# Editing a minibinder against a lactoylglutathione lyase family enzyme

Target, a catechol 2,3-dioxygenase-like lactoylglutathione lyase family enzyme from Chitinophaga: MKLNHANLPVPDVPALRDFFVQYFHFTVLAAPAPDKFVVLRDDAGFILNLMQAKESPEESGYPRNFHIGFFVDTPEQVRAQYAALNAAGIRTGDMEELRRGGFSSVTFYCHAPGGLLVEVSSQS

Starting minibinder, 84 residues: SENDIKIIFAVKDDDGDLYVLFEFKGRLYLFAGDKLFEVPEGGEEPREITIKNPEALKKLKEALKSMNEESYEEIENTLKEILQ

Folding the sequences together gives this model.
């Protein structure tokens, strides 16, 4: 058993499409309704649907702590992604480097369009 | 072998529109907007498949809404009819 797809409600489908295509190596598999439903696929075959969410004044954004994460192979790749996202004006948190009990990681978070929190990490 | 259909996802948006991505006999298909598309592996644009029989479209749409053992059989049978 493996996780092979997710359906992500988003406030702005074209903006999230461009964000994932440009920065996270997704391609558009299909765009049957480009403003409200787009199917993306990554290099490993994972399917990410972007579906237009209806927003109300009382409901916006995602639950606190909700996020999705991407592992990359090396700390250098994490740093390169951090630089690219900051150069593009995407808001990021601080890069965190941890070493504990033979475990090490380099991690940061960024804010995708619409307030989705996205983690980029390399662990060893 | 006997049962080739694999539903990858089936979802409705807030307008009630149905989107179903599925594999059938090794090929990838998308049902969206009451239309059926073949999704090529090579990154080309999805190709619409003409559903000539209105009854087949109705059957496929209803089966895709249900998503149970009976509907999976109906989906398979209806697709064989459409894609023959």
């Amino acid at each position: 058993m493996k996780l092979n797809h997710a359906n992500l409600p988003v406030p702005d489908v074209p903006a999230l499409r461009d964000f994932f295509v440009q920065y996270f190596h997704f391609t558009v598999l299909a765009a049957p309704a480009p403003d409200k439903f787009v199917v993306l696929r990554d290099d490993a075959g994972f399917i990410l649907n972007l579906m237009q969410a209806k927003e109300s004044p009382e409901e916006s954004g995602y639950p606190r702590n909700f996020h999705i994460g991407f592992f990359v192979d090396t700390p250098e790749q994490v740093r390169a992604q951090y630089a690219a996202l900051n150069a593009a004006g995407i808001r990021t948190g601080d890069m965190e480097e941890l070493r504990r009990g033979g475990f090490s990681s380099v991690t940061f978070y960024c804010h995708a369009p619409g307030g989705l929190l996205v983690e980029v990490s390399s662990q060893s | 072998s006997e049962n080739d259909i694999k539903i990858i996802f089936a979802v409705k948006d807030d307008d009630g529109d149905l989107y179903v991505l599925f594999e059938f006999k090794g090929r990838l298909y998308l049902f969206a907007g009451d239309k059926l598309f073949e999704v090529p592996e090579g990154g080309e644009e999805p190709r619409e498949i003409t559903i000539k029989n209105p009854e087949a479209l109705k059957k496929l749409k209803e089966a895709l809404k249900s998503m149970n053992e009976e509907s999976y059989e109906e989906i398979e049978n209806t697709l064989k009819e459409i894609l023959q």

The site was a largely hydrophobic stretch of the target's β-strands and adjoining loops. From the binder's first strand, Phe9 lay against target His5, Phe37, Val39, Ile47 and Asn49, and Val11 against target Asn7, Phe37 and Met51. Binder Asp13, Asp15 and Asp17 gathered around target Lys36, while binder Tyr19, on the second strand, spanned target Pro32 and Phe37.

All structures here were modelled, so every effect on binding is a prediction rather than a measurement. Each trial was compared with the baseline, the best design up to that point.

## Trial 1: p.Asp15Leu and p.Tyr19Phe

For the p.Asp15Leu and p.Tyr19Phe variant, the predicted strength of binding shrank sharply. Asp15, in a binder loop, had formed salt bridges with target Lys36 and Lys54, whereas leucine found no lasting partner. Binder Asp13 and Asp17 also lost their bridges to Lys36. Phe19, lacking tyrosine's hydroxyl, kept target Phe37 but exchanged Pro32 for Met51. The lost charge pairing probably contributed, though the edits were not separated.

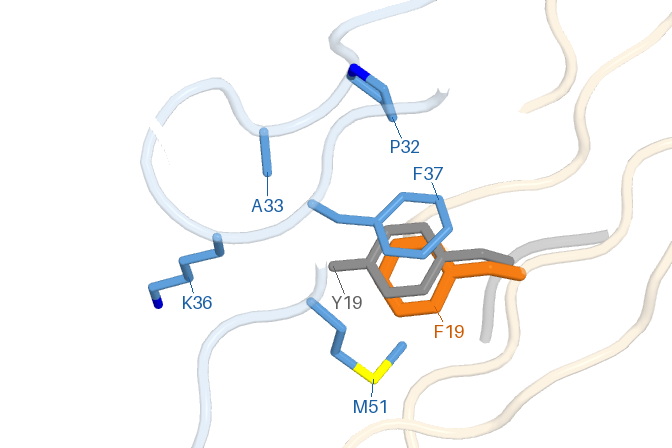
The p.Tyr19Phe edit, with the old side chain gray, the new one orange, and target Pro32, Ala33, Lys36, Phe37 and Met51 blue. The close-ups each come from a single predicted structure, whose polar contacts are dashed; a bond that most other predictions lack is treated as absent in the text.

## Trial 2: p.Asp15Tyr and p.Tyr19Phe

Applied to the baseline, p.Asp15Tyr with p.Tyr19Phe strongly disfavored modelled binding. Binder Tyr15 rested against target Lys54 but had no charge to sustain the aspartate's salt bridges. Binder Phe19 held target Phe37 and let go of Pro32. A ring laid along a lysine apparently could not make up for these losses.

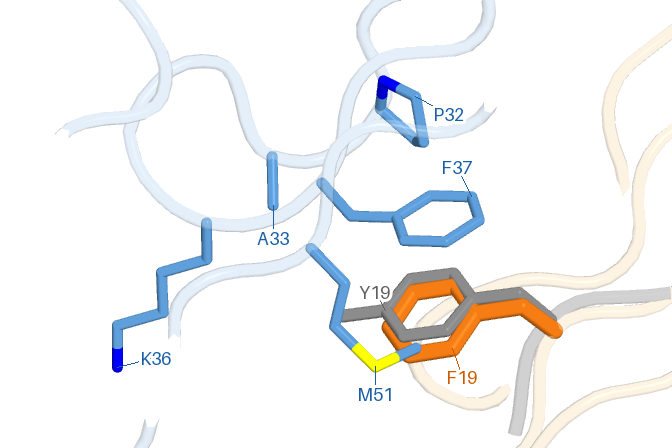
The p.Tyr19Phe edit beside target Pro32, Lys36 and Phe37.

## Trial 3: p.Tyr19Trp and p.Val39Ile

Together, p.Tyr19Trp and p.Val39Ile kept predicted affinity for the target at about baseline. Binder Trp19 covered target Pro32 and Phe37 as tyrosine had, and Ile39, in a binder loop, added target Ala30 to valine's contact with Leu29. Target Pro32 lost binder Ala32 but gained the binder's own Phe37. There seemed to be room for larger hydrophobic side chains, without net benefit, and neither edit was kept.

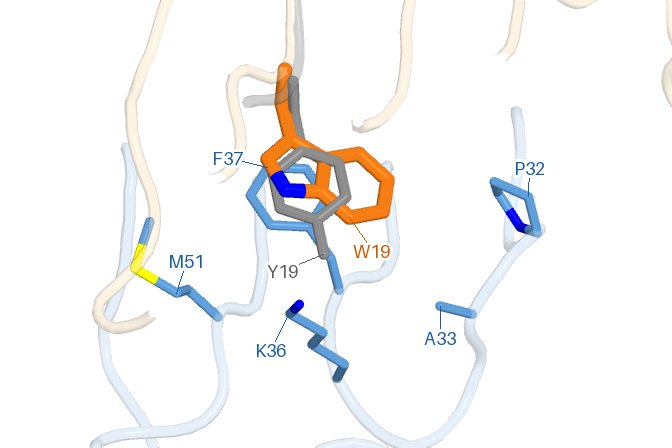
The p.Tyr19Trp edit beside target Pro32, Lys36 and Phe37.

## Trial 4: p.Phe9Leu and p.Lys12Arg

Compared with the baseline, p.Phe9Leu and p.Lys12Arg produced much looser computed binding. Binder Phe9 had covered the patch around target Phe37, Val39 and Ile47, while Lys12, on the same strand, only grazed target Met51. The variant could not be placed reliably on the target, so its contacts were unknown. I suspect the loss of the broad aromatic ring more than the conservative exchange of basic residues.

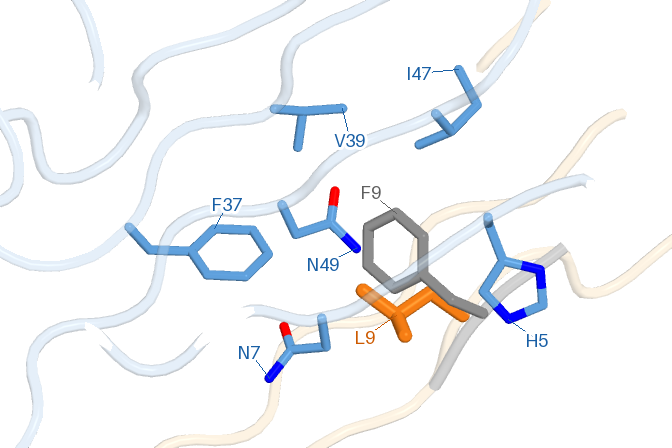
The p.Phe9Leu edit among target His5, Asn7, Phe37, Val39, Ile47 and Asn49.

## Trial 5: p.Asp15Gln and p.Tyr19Ile

If p.Asp15Gln and p.Tyr19Ile were made, the prediction ran, binding would be severely compromised. No trustworthy arrangement of the complex emerged. Glutamine lacked the charge that had paired binder Asp15 with target Lys36 and Lys54, and isoleucine lacked the flat ring that had met target Pro32 and Phe37. Either loss could have been responsible.

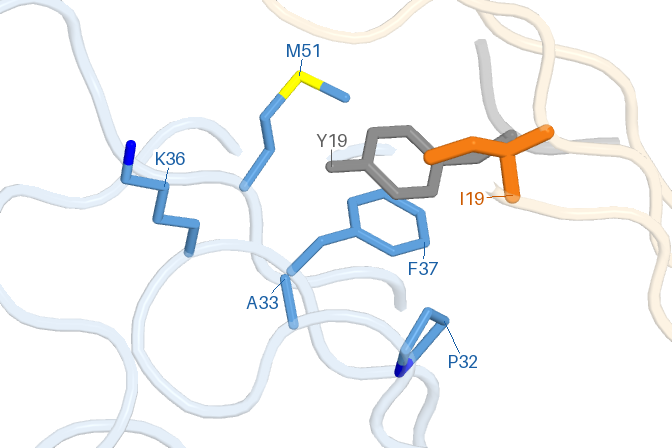
The p.Tyr19Ile edit with target Pro32, Lys36 and Phe37.

## Trial 6: p.Tyr19Phe and p.Ala32Ser

For the p.Tyr19Phe and p.Ala32Ser variant, computed binding strength shrank. This time binder Phe19 retained both target Pro32 and Phe37. On the binder's third strand, Ala32 had sat against target Pro32, which serine only brushed. A polar hydroxyl may have suited the proline ring less than a methyl did, although removing the tyrosine hydroxyl could also have cost something.

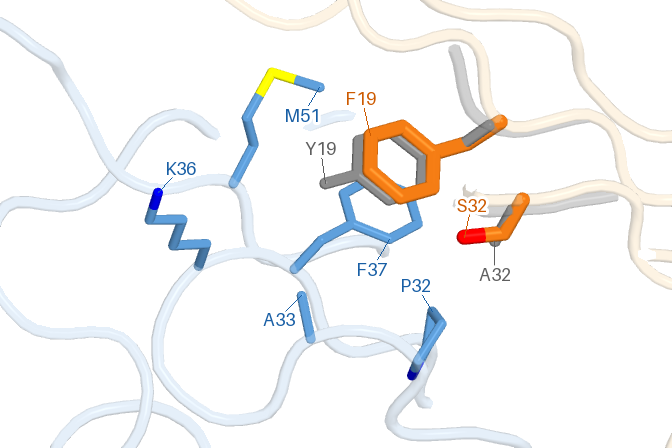
The p.Tyr19Phe and p.Ala32Ser edits near target Pro32, Ala33 and Phe37.

## Trial 7: p.Phe9Ile and p.Asp15Met

Applied to the baseline, p.Phe9Ile with p.Asp15Met heavily disfavored predicted binding. The binder's position became too uncertain to read contacts from. A smaller, branched side chain replaced the ring facing target Phe37, Val39 and Ile47, and a neutral one replaced the partner of target Lys36 and Lys54. Both binder positions had figured in earlier large losses, so neither could be singled out.

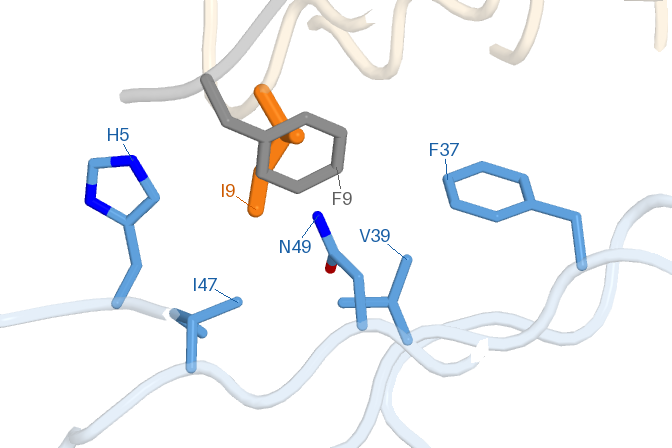
The p.Phe9Ile edit among target His5, Phe37, Val39, Ile47 and Asn49.

## Trial 8: p.Ile8Val and p.Tyr19Phe

Relative to the baseline, p.Ile8Val and p.Tyr19Phe lowered modelled affinity for the target. Position 8, on the binder's first strand, skimmed target His5 and Ile47 with either side chain. Binder Phe19 kept target Phe37 but lost Pro32. Every Phe19 variant had now fared worse, which suggested a preference for tyrosine, though the edit was never made alone. The starting design remained the baseline.

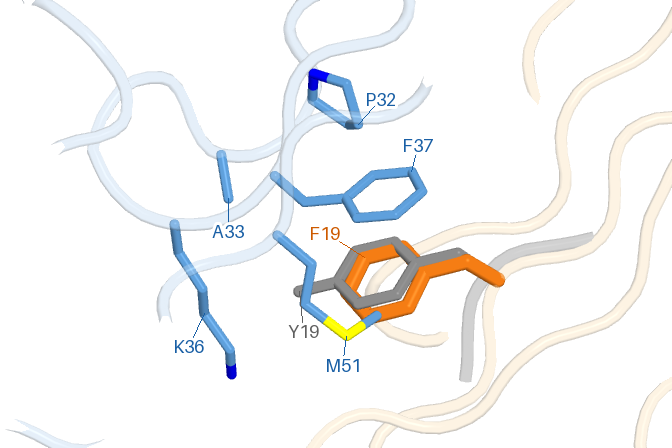
The p.Tyr19Phe edit with target Pro32, Phe37 and Met51.

## Trial 9: p.Lys12Gln and p.Asp14Tyr

Compared with the baseline, p.Lys12Gln and p.Asp14Tyr produced tighter predicted binding. Asp14, in a binder loop, had leaned on target Lys54 and hydrogen-bonded to its backbone. Tyrosine gave up that bond but stretched along target Met51, Gln52, Ala53 and Lys54. Binder Gln12 grazed Met51 just as lysine had. The broader packing may have helped, as may removing a positive charge from a binder facing target lysines. Both edits entered the baseline.

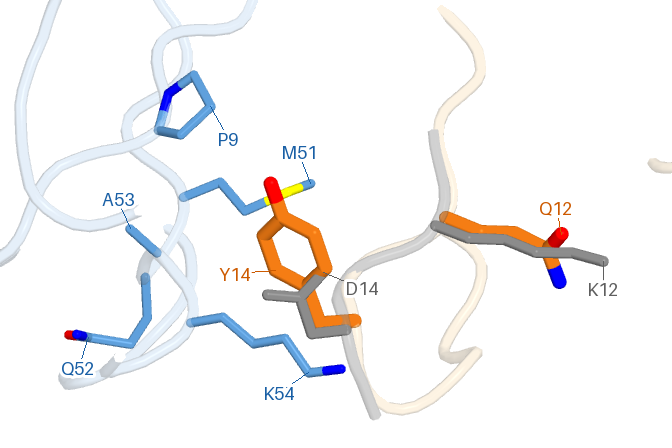
The p.Asp14Tyr and p.Lys12Gln edits with target Pro9, Met51, Gln52, Ala53 and Lys54.

## Trial 10: p.Asp13Phe and p.Leu21Ile

Were p.Asp13Phe and p.Leu21Ile made, binding would be expected to suffer badly. Asp13, on the binder's first strand, had bridged to target Lys36 and rested on Met51, while Leu21, on the second, had touched target Ile47. The variant gave no dependable model of the complex. Replacing a small, paired acid with a bulky ring seemed the likelier cause, but altered branching at position 21 could have contributed.

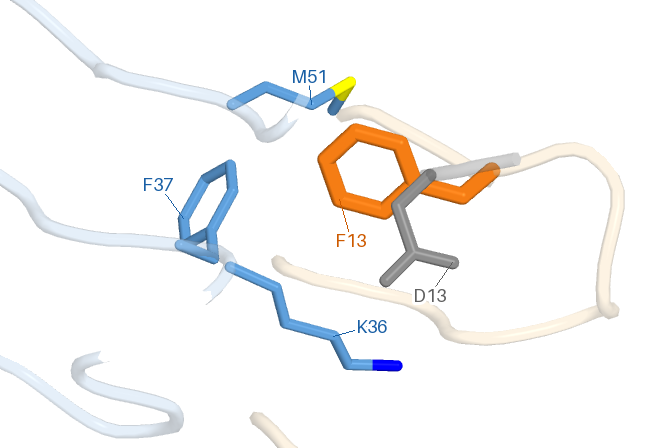
The p.Asp13Phe edit, with the variant laid onto the earlier design's pose, near target Lys36, Phe37 and Met51.

## Trial 11: p.Tyr14Asp and p.Gly33Arg

For the p.Tyr14Asp and p.Gly33Arg variant, predicted binding strength persisted at about the same level. Restoring binder Asp14 gave up target Met51, Gln52 and Ala53, leaving Lys54. In another binder loop, where Gly33 had made no stable contact, arginine reached target Ala33 but brought its positive charge close to Lys36. Either Arg33 offset the lost tyrosine, or the retained Gln12 accounted for much of the earlier gain. The baseline kept Tyr14 and Gly33.

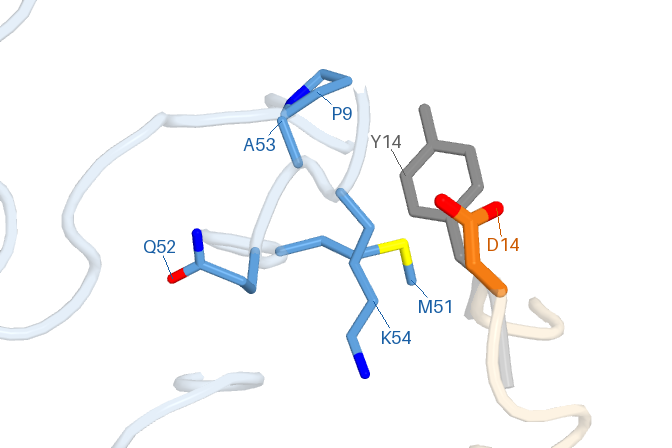
The p.Tyr14Asp edit alongside target Met51, Gln52, Ala53 and Lys54.

## Trial 12: p.Leu18His and p.Gly33Ile

Applied to the baseline, p.Leu18His with p.Gly33Ile favored computed binding. Position 18, on the binder's second strand, had no persistent target contact before or after. Binder Ile33 lightly touched target Lys36, without the like charge that arginine had brought. So slight a change in contacts did not explain the gain. Both edits were carried forward.

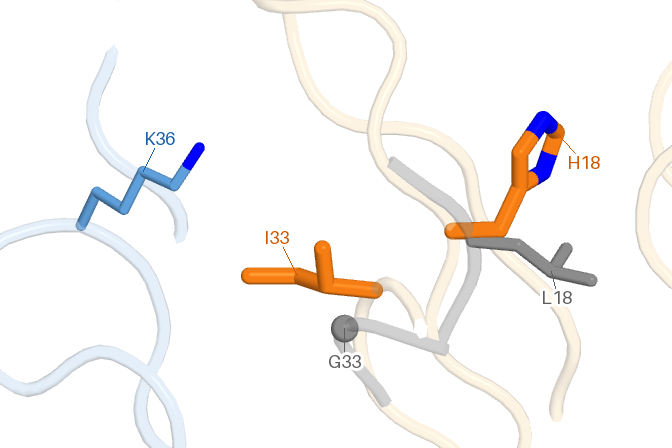
The p.Gly33Ile and p.Leu18His edits with target Lys36.

## Trial 13: p.Tyr19His and p.Phe37Tyr

Against the new baseline, p.Tyr19His and p.Phe37Tyr greatly lowered predicted affinity. Binder His19 stayed on target Phe37 but lost Pro32. On the binder's fourth strand, Tyr37 settled against that proline, which phenylalanine had only skimmed. The smaller, more polar histidine plausibly made a poor cover for this hydrophobic surface, though its effect was not isolated.

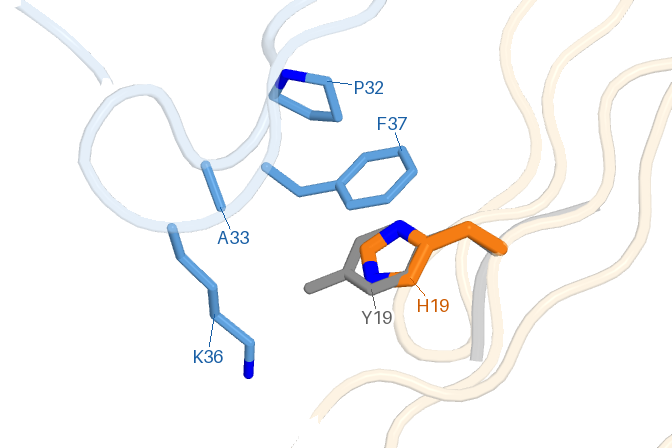
The p.Tyr19His edit beside target Pro32, Ala33, Lys36 and Phe37.

## Trial 14: p.Glu2Arg and p.Leu21Met

Compared with the baseline, p.Glu2Arg and p.Leu21Met produced looser modelled binding. Position 2, near the binder's amino terminus, had no regular target partner with either charge. In this baseline, binder Leu21 only brushed target Leu29 and Ile47. Methionine engaged Leu29 more fully, but binder Leu28 lost its hold there, so the new contact may merely have displaced a useful one. The pair was dropped.

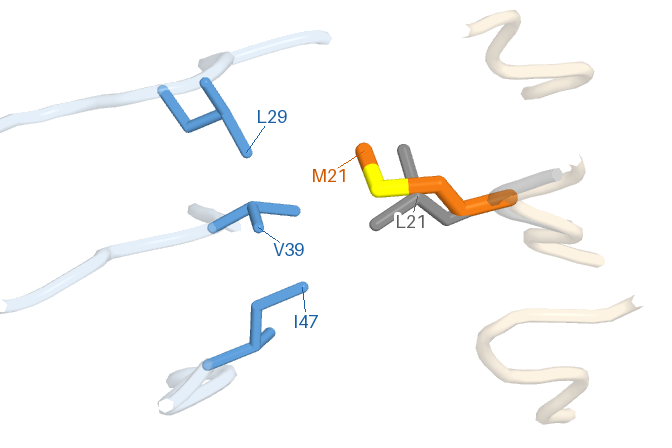
The p.Leu21Met edit near target Leu29, Val39 and Ile47.

## Trial 15: p.Asp4Ile and p.Thr50Glu

If p.Asp4Ile and p.Thr50Glu were made, binding would be expected to weaken. Both sat in binder loops without sustained target contact before or after, so the interface offered no explanation. An effect on loop shape or charge distribution was possible. The baseline stood.

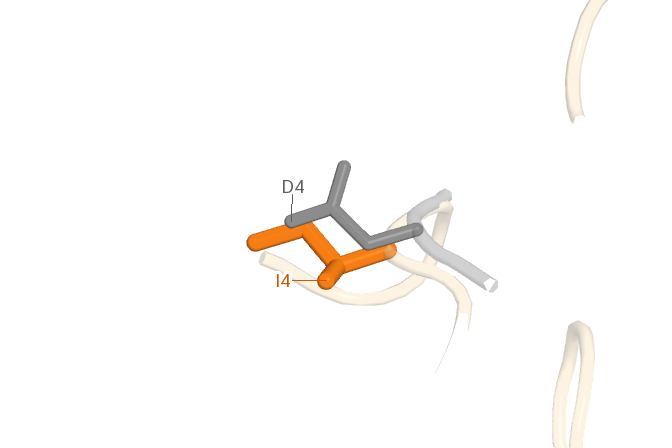
The p.Asp4Ile edit, with no target residue close enough to be drawn.

## Trial 16: p.Asp13Pro and p.Ala32Val

For the p.Asp13Pro and p.Ala32Val variant, predicted binding strength fell steeply. No convincing bound position was found. Proline removed the charge that binder Asp13 had offered target Lys36 and, lacking a backbone amide hydrogen, may have disturbed the strand. Valine may have crowded target Pro32 where binder Ala32 had fitted. Neither edit was kept.

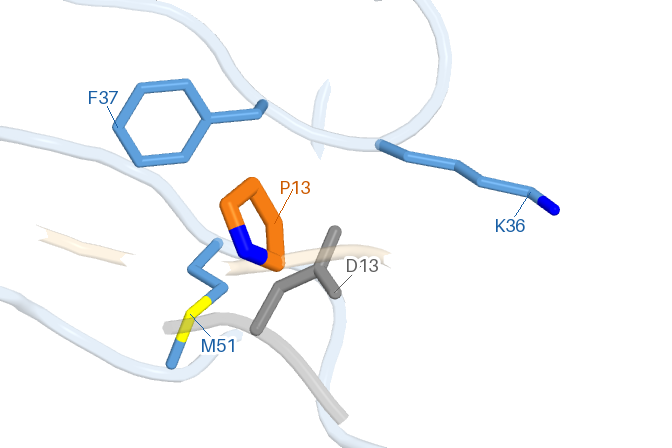
The p.Asp13Pro edit with target Lys36, Phe37 and Met51.

## The final design: p.Lys12Gln, p.Asp14Tyr, p.Leu18His and p.Gly33Ile

The best design came from trial 12 and included the edits of trial 9. It was predicted to bind far better than the start, with a confidently modelled interface.

Final sequence: SENDIKIIFAVQDYDGDHYVLFEFKGRLYLFAIDKLFEVPEGGEEPREITIKNPEALKKLKEALKSMNEESYEEIENTLKEILQ

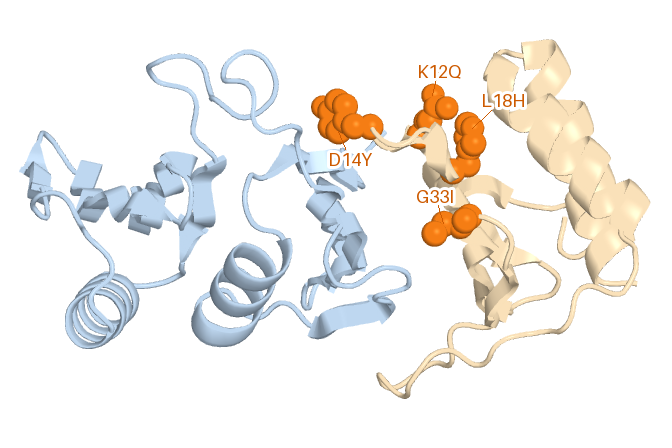
The whole final complex, with the target pale blue, the binder pale orange, and side chains that differ from the start as orange spheres.

## What this target wants from a binder

The predictions favored keeping a hydrophobic center, with binder Phe9 and Val11 over the strands around target Phe37. Binder position 19 appeared to need a large aromatic, tyrosine or tryptophan, across target Pro32 and Phe37. Binder Leu30 and a small Ala32 also met target Pro32, while binder Leu28, Val39 and Pro46 covered target Leu29 and Ala30. Of these binder residues, Val11, Leu28, Leu30 and Pro46 were never varied.

The predictions also favored binder Asp13, Asp15 and the untested Asp17 around target Lys36. Every variant that replaced Asp13 or Asp15 fared far worse. Gains came at the margins, from binder Gln12 with Tyr14, and His18 with Ile33.

The models argued against aliphatic replacements for binder Phe9, neutral residues at 13 or 15, phenylalanine, histidine or isoleucine at 19, and replacement of Leu21 or Ala32. Because edits always came in pairs, each of these single-position preferences remains an inference.